Mutating a helical minibinder against a Myxococcus lipoprotein

Target sequence: MRIGGSCQGINQYGYCTGDTWVRCDSQEGVVALNCGPGQCRRIAADGSGACRCGSIDANGVCGSATGASVANPRVHFTCATSADVLIASNCATETNSSAGFCSTFVTAFGHQTSCFCNTCSVPNAAGQCRSLCSNPSDCRYFATGNFHTCGF

Starting binder sequence: MSIVEILKEFLKRIKKEFNDEQVVNLLKKFIERAEKLDLNDKEDLEKFKEEAIQVFAFIGHMIEYKSGNEELYEYAKKAKKEIIDILDELIKKQ

Here is the predicted structure of the unmutated complex.
């Protein structure tokens, strides 16, 4: 559920109100996600909290700011596994690009879910968007599953 | 040092200084691939070189943006260069 408005009084971690995780999305403002019964966890004495990870691991999943599955996900949800709490990262912020999105990059060694500034591409140290493929024309994107590969 | 030895030393350094679960798992799988590399097969060497470029680009990105550890990032760049140089020499011999 998107609440909208400014993030006045909400730190970067968010808080629990019942089973609902209320957080500040760096692009969307105040958003809320229902964690499920008993799954919103207080993580600090200051009241900070987030959803428990559930089935989400350190590789993570893509979603919207409210956790819904959407065609063009902007948020990368990962698990802080030692603390068992979700971390949400907006990919426009993480890639410093309004086109930033969350996707899965499939390699011969499995899949890597992350923020991308373009298909098959991530920012380098200078902030330039560079392909992970040796030959950028080998990049293949599969919209149905929201994944891309270099074609090997 | 062999390609496998370079990668195993890199993994040790990663576990000590960054220990990101996604990166550790990717690097372990890449080491398994490296152990099966056919040093006398040009096609396998060229494919492995492409794989190495991908793996190091992704791991370098993770070190830079998730850890911020510049010394580890420079280590990763050196490890990549060393491996690519070995591969280029082996491919040249085919």

The target is a lipoprotein from Myxococcus, possibly just one domain of it, and the binder is a 94-residue helical miniprotein. The site is built mostly from strands and loops, including the target's stretch from Phe105 to Phe116 and its C-terminal end. All structures and outcomes here are computed predictions, with nothing measured in the lab.

The starting design has no reliable modelled position on the target. Each round mutates the incumbent, meaning the best design so far, and is judged against it.

Round 1. With glutamate in place of Met62, on the binder's third helix, predicted binding is far stronger. The design now docks convincingly, and Glu62 forms a hydrogen bond with the target's Ser114. A carboxylate is a much better partner for a serine hydroxyl than methionine is, so this bond plausibly helps fix the binder's position, although there is no earlier pose to compare. This variant becomes the incumbent.

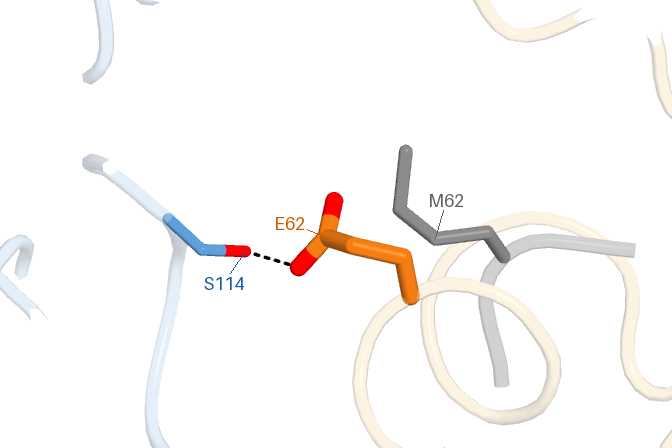
Glutamate in place of Met62 beside the target's Ser114, with the old side chain gray, the new one orange and target residues blue. Each close-up shows one of several predicted models, with close polar atoms joined by dashes; the description keeps to bonds found in a majority of the models.

Round 2. Tyrosine in place of Gln22 and phenylalanine in place of Lys29, both on the second helix, come with tryptophan in place of Glu64 on the third. The variant is predicted to bind far worse and has no dependable pose. In the incumbent, Gln22 rests on the target's Ala58 and Asn59 and hydrogen bonds to the backbone of Asn59 and Thr113. Lys29 lies against the target's Phe109, and Glu64 against its Val122. Bulky rings may not fit where flexible polar chains do, but no single mutation can be blamed. All three are dropped.

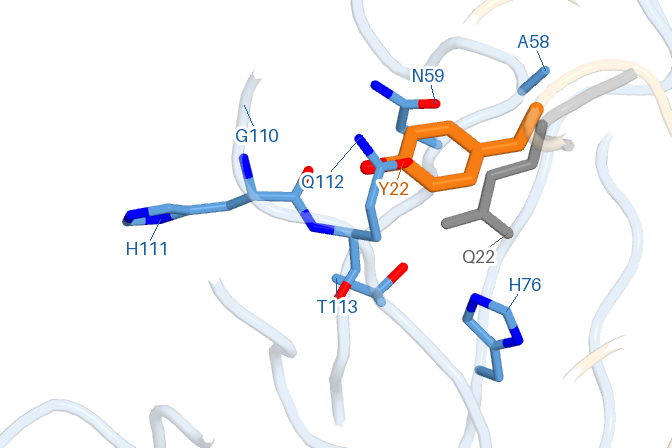
Tyrosine in place of Gln22, overlaid on the earlier pose, with target residues including Ala58, Asn59, Gln112 and Thr113.

Round 3. Glutamate in place of Gln22, alone, makes a far poorer predicted binder. Again the model cannot place it with confidence. The two side chains are nearly the same shape, but glutamate is charged and lacks the amide's hydrogen bond donor. The likely lesson is that the target backbone around Asn59 and Thr113 suits a neutral amide. Gln22 stays.

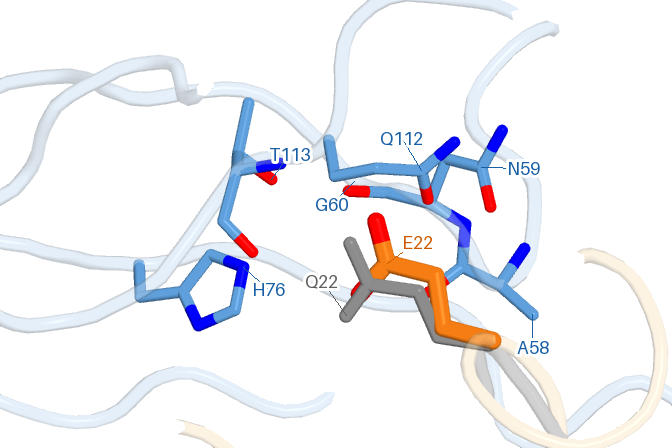
Glutamate in place of Gln22, overlaid on the earlier pose, near the target's Ala58, Asn59 and Thr113.

Round 4. With valine in place of Arg33, on the second helix, predicted affinity falls. Valine still touches the target's Phe109, as arginine does, but the binder's Glu51 loses that ring, and its Gln54 loses both the target's Thr107 and a hydrogen bond to the Ala108 backbone. Arginine's long chain may help hold this loop against the binder in a way a short, branched one cannot. The incumbent is kept.

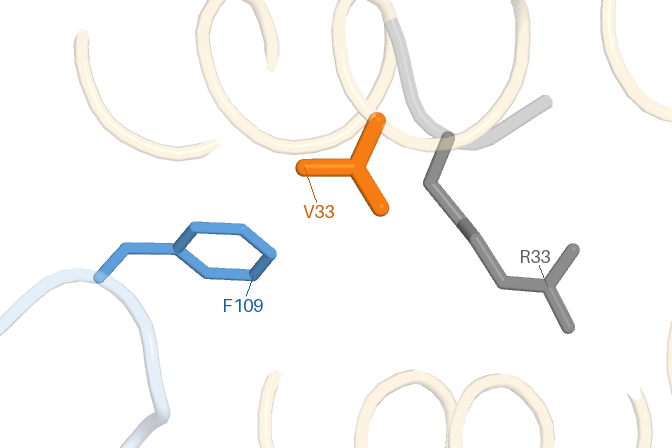
Valine in place of Arg33, next to the target's Phe109.

Round 5. The third helix takes alanine in place of Glu51, asparagine in place of Ile53 and methionine in place of Phe58. Predicted binding is far weaker, and no trustworthy pose remains. In the incumbent, Glu51 leans on the target's Ala108 and Phe109, Phe58 sits against its Phe105 and Gln112, and Ile53 has no lasting target contact. Lost packing at 51 or 58 could be responsible, as could asparagine's poor fit to a helix. The round cannot separate these, and none is kept.

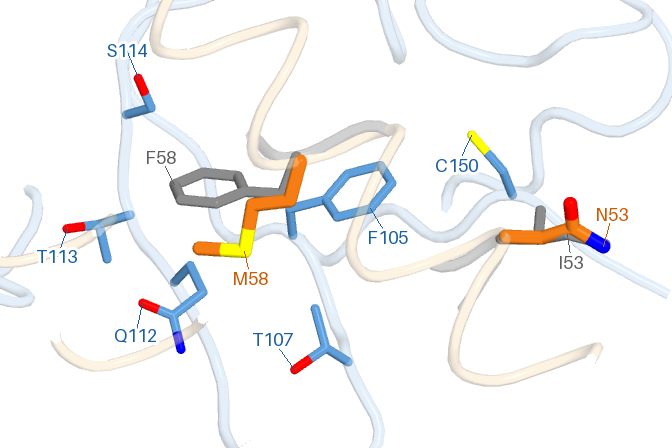
Methionine in place of Phe58 and asparagine in place of Ile53, overlaid on the earlier pose, with target residues including Phe105, Gln112 and Cys150.

Round 6. Given methionine in place of His61, on the third helix, the design is predicted to bind far worse. Its placement becomes uncertain. His61 hydrogen bonds to the target's Ser114 and Cys115 backbone while packing against Phe116, Val122 and Leu132. Methionine offers a greasy surface but little hydrogen bonding, which suggests this spot needs the polar ring. His61 is retained.

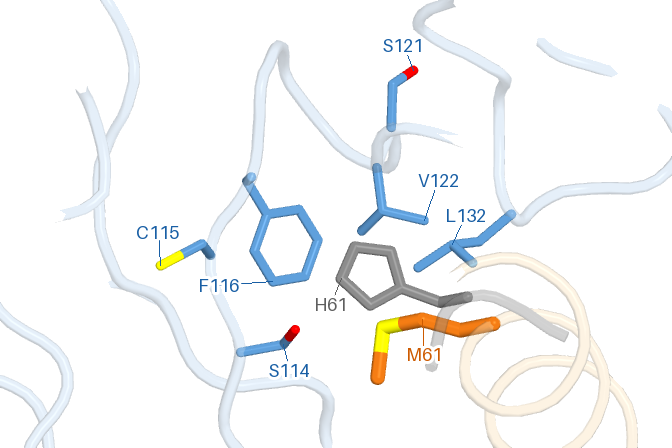
Methionine in place of His61, among the target's Ser114, Cys115, Phe116, Val122 and Leu132.

Round 7. Proline in place of Glu62 makes predicted affinity fall steeply. The hydrogen bond to the target's Ser114 is no longer possible, and the design lacks a settled pose, as it does with methionine here. Proline also tends to disrupt helices, so the damage may go beyond the missing bond. Glu62 stays.

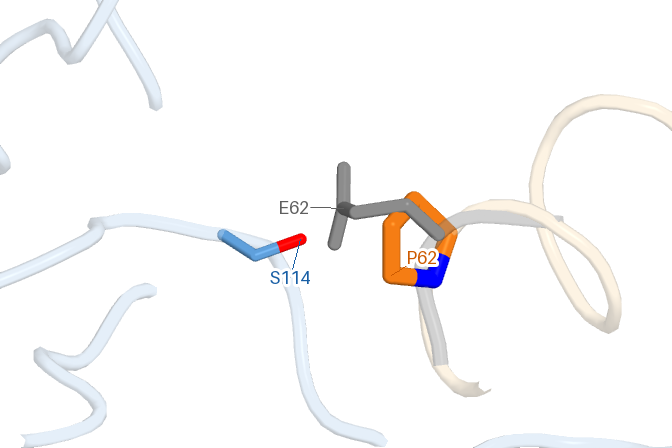
Proline in place of Glu62, overlaid on the earlier pose, beside the target's Ser114.

Round 8. This round combines alanine in place of Glu21 on the second helix with leucine in place of Val55 and proline in place of Glu62 on the third. The result is a far poorer predicted binder, without a credible pose. In the incumbent, Glu21 touches the target's Ala58 and hydrogen bonds to its Thr81, while Val55 meets its Phe109. Since the proline is so damaging alone, we learn little about the other two mutations. All are discarded.

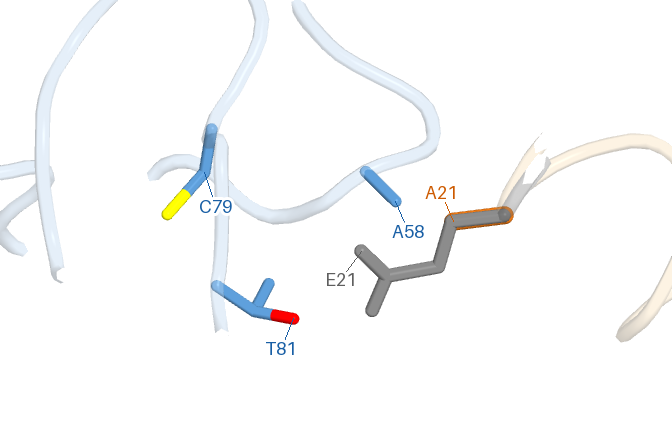
Alanine in place of Glu21, overlaid on the earlier pose, near the target's Ala58, Cys79 and Thr81.

Round 9. With valine in place of Ile83, on the fourth helix, predicted binding is stronger. Neither residue makes steady contact with the target. Elsewhere, the binder's Ile53 and Gln54 reach the target's Phe142 and its Ala57 reaches Phe147, while its Glu21 loses the hydrogen bond to Thr81. Trimming a methyl group may let the helices settle differently, but the contacts give no direct explanation. This is the new incumbent.

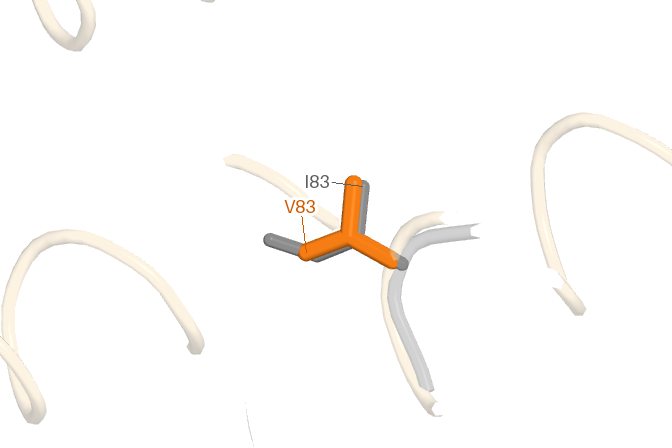
Valine in place of Ile83, with the old binder overlaid on the new pose and no target residue near enough to show.

Round 10. Lysine in place of Glu43 and leucine in place of Tyr65, on the third helix, join proline in place of Ser67 in the following loop. Predicted affinity rises. Positions 43 and 67 have no regular target contact before or after. Tyr65 touches the target's Thr95, Cys115 and Val122, whereas leucine keeps only Thr95. The binder's Glu21 regains its bond to the target's Thr81, and the contacts gained in round 9 disappear. A smaller residue at 65 may seat better, and proline may stiffen the loop, but this round alone cannot assign credit. All three mutations enter the incumbent.

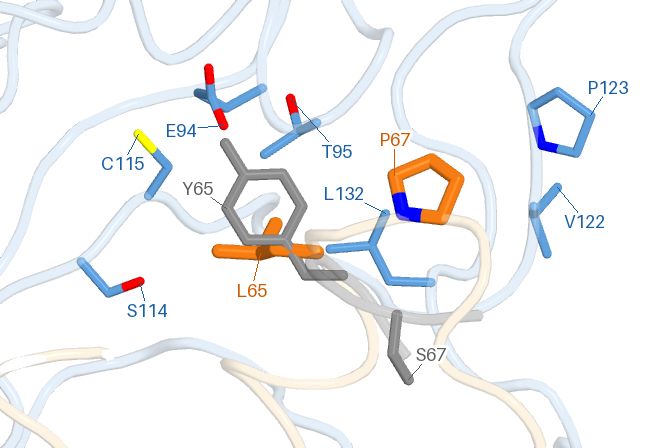
Leucine in place of Tyr65 and proline in place of Ser67, with target residues including Thr95, Cys115 and Val122.

Round 11. Aspartate in place of Glu51 is predicted to bind worse. It keeps the target's Phe109 but no longer reaches Ala108. As in round 4, the binder's Gln54 loses its hold on the target's Thr107 and Ala108, and His61 also stops packing on the target's Thr149. The charge is unchanged, so side chain length is probably what counts. Glu51 remains.

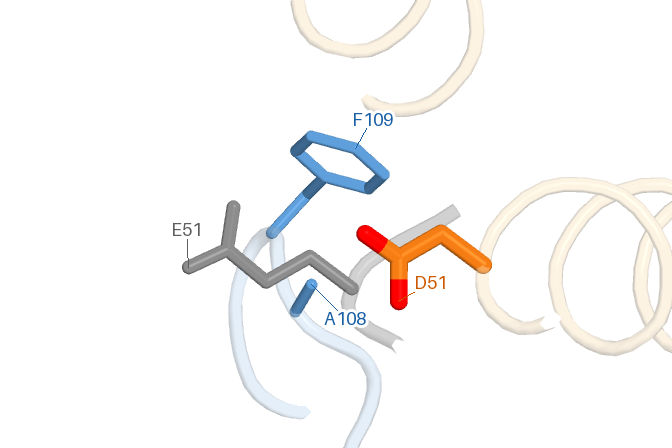
Aspartate in place of Glu51, by the target's Ala108 and Phe109.

Round 12. With serine in place of Glu21, tryptophan in place of Gln54 and tyrosine in place of Val55, predicted binding is far weaker. The model finds no convincing arrangement. In the incumbent, Glu21 hydrogen bonds to the side chain and backbone of the target's Thr81, Gln54 bonds to its Ala108 backbone, and Val55 contacts its Phe109. The large rings may crowd that loop, or serine may fall short of Thr81, and the causes cannot be untangled. The incumbent stands.

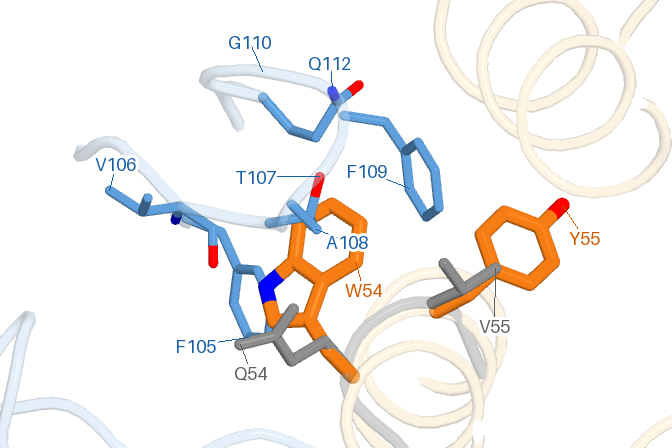
Tryptophan in place of Gln54 and tyrosine in place of Val55, overlaid on the earlier pose, along the target's Phe105 to Gly110.

Round 13. Leucine in place of Phe30, on the second helix, gives a poorer predicted binder. Leucine still meets the target's Phe109, but the pose shifts. The binder's His61 leaves the target's Thr149 for Val122 and Leu132, and its Glu64 trades contact with the target's Cys150 for a salt bridge to Arg130. The larger aromatic ring seems to set the binder's position better, and the new salt bridge does not make up the difference. Phe30 is kept.

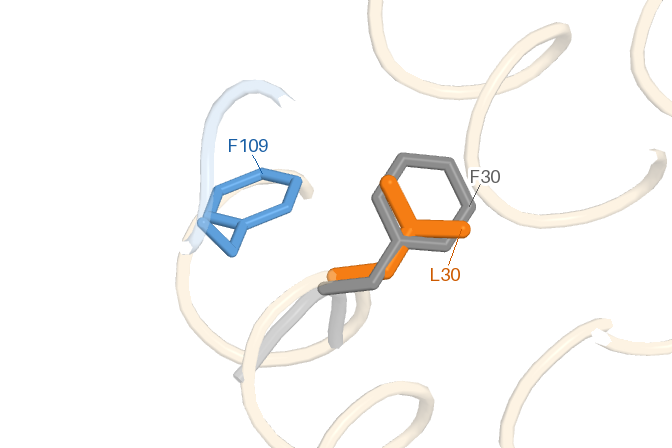
Leucine in place of Phe30 near the target's Phe109, with the old binder overlaid on the new pose.

Round 14. With histidine in place of Ala57, on the third helix, predicted affinity falls. Alanine tucks against the target's Phe142 and Gly151, whereas histidine lies on Leu132 and hydrogen bonds to its backbone. The binder's His61 loses its bond to the target's Thr149. A close approach of like charges, binder Lys80 and target Arg140, also goes away, without rescuing the result. There may be room for only a small side chain here, and Ala57 stays.

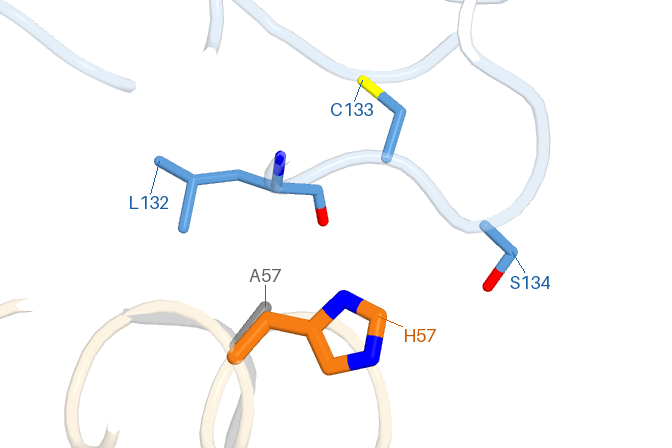
Histidine in place of Ala57 near the target's Leu132, Cys133 and Ser134, with the old binder overlaid on the new pose.

Round 15. Tyrosine in place of Leu65 restores the original residue, and the design is predicted to bind worse. Tyrosine gives up the target's Thr95, touches Pro123 and hydrogen bonds to Glu94. The pose moves, and despite new contacts elsewhere, the binder's Phe58 loses the target's Thr113, while His61 loses Phe116 and its bond to the Cys115 backbone. This isolates one mutation from round 10: with Lys43 and Pro67 present, leucine is preferred, perhaps because it leaves the central contacts undisturbed. Leu65 stays.

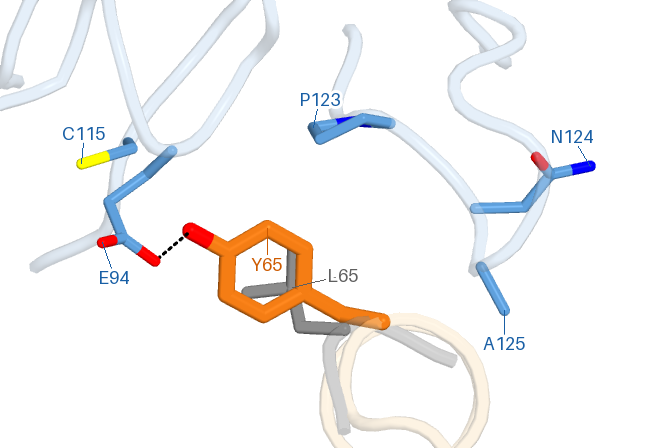
Tyrosine in place of Leu65 near the target's Glu94, Cys115 and Pro123, with the old binder overlaid on the new pose.

The best design overall is the incumbent from round 10, carrying Lys43, Glu62, Leu65, Pro67 and Val83. Its modelled interface is confident, and its predicted binding is far stronger than the starting design's.

Final binder sequence: MSIVEILKEFLKRIKKEFNDEQVVNLLKKFIERAEKLDLNDKKDLEKFKEEAIQVFAFIGHEIELKPGNEELYEYAKKAKKEVIDILDELIKKQ

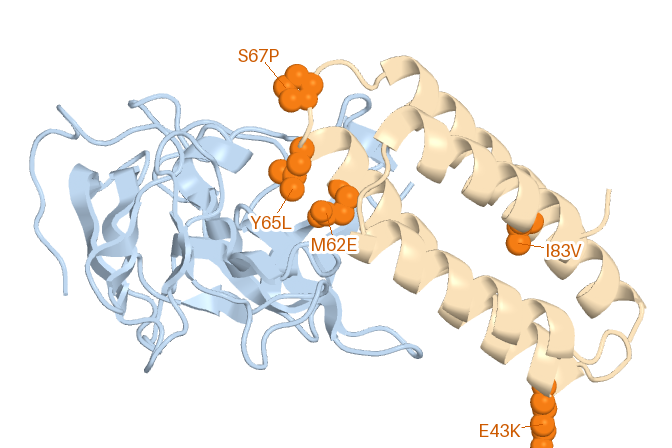
The final complex, with the target pale blue, the binder pale orange and side chains that differ from the start as orange spheres.

So what does this target want? The predictions favor well-placed polar groups along its Thr113 to Cys115 strand: a neutral amide at binder position 22, histidine at 61 and glutamate at 62, with Phe58 packed alongside. Around the target's Phe109, they favor an aromatic ring at binder position 30 and long side chains at 33 and 51, which appear to support Gln54's bond to the loop. Small alanine is preferred at 57, leucine at 65 and, away from the interface, valine at 83. The binder's Phe56, Tyr73, Ala76, Lys77 and Lys80 also gather around the target's terminal Phe152, though none is tested.

The predictions argue against a negative charge at 22, proline at 62, shorter side chains around the target's Phe109, and extra bulk at 57 or 65. They also discourage chasing a new hydrogen bond or salt bridge at the cost of His61's existing bonds to the target.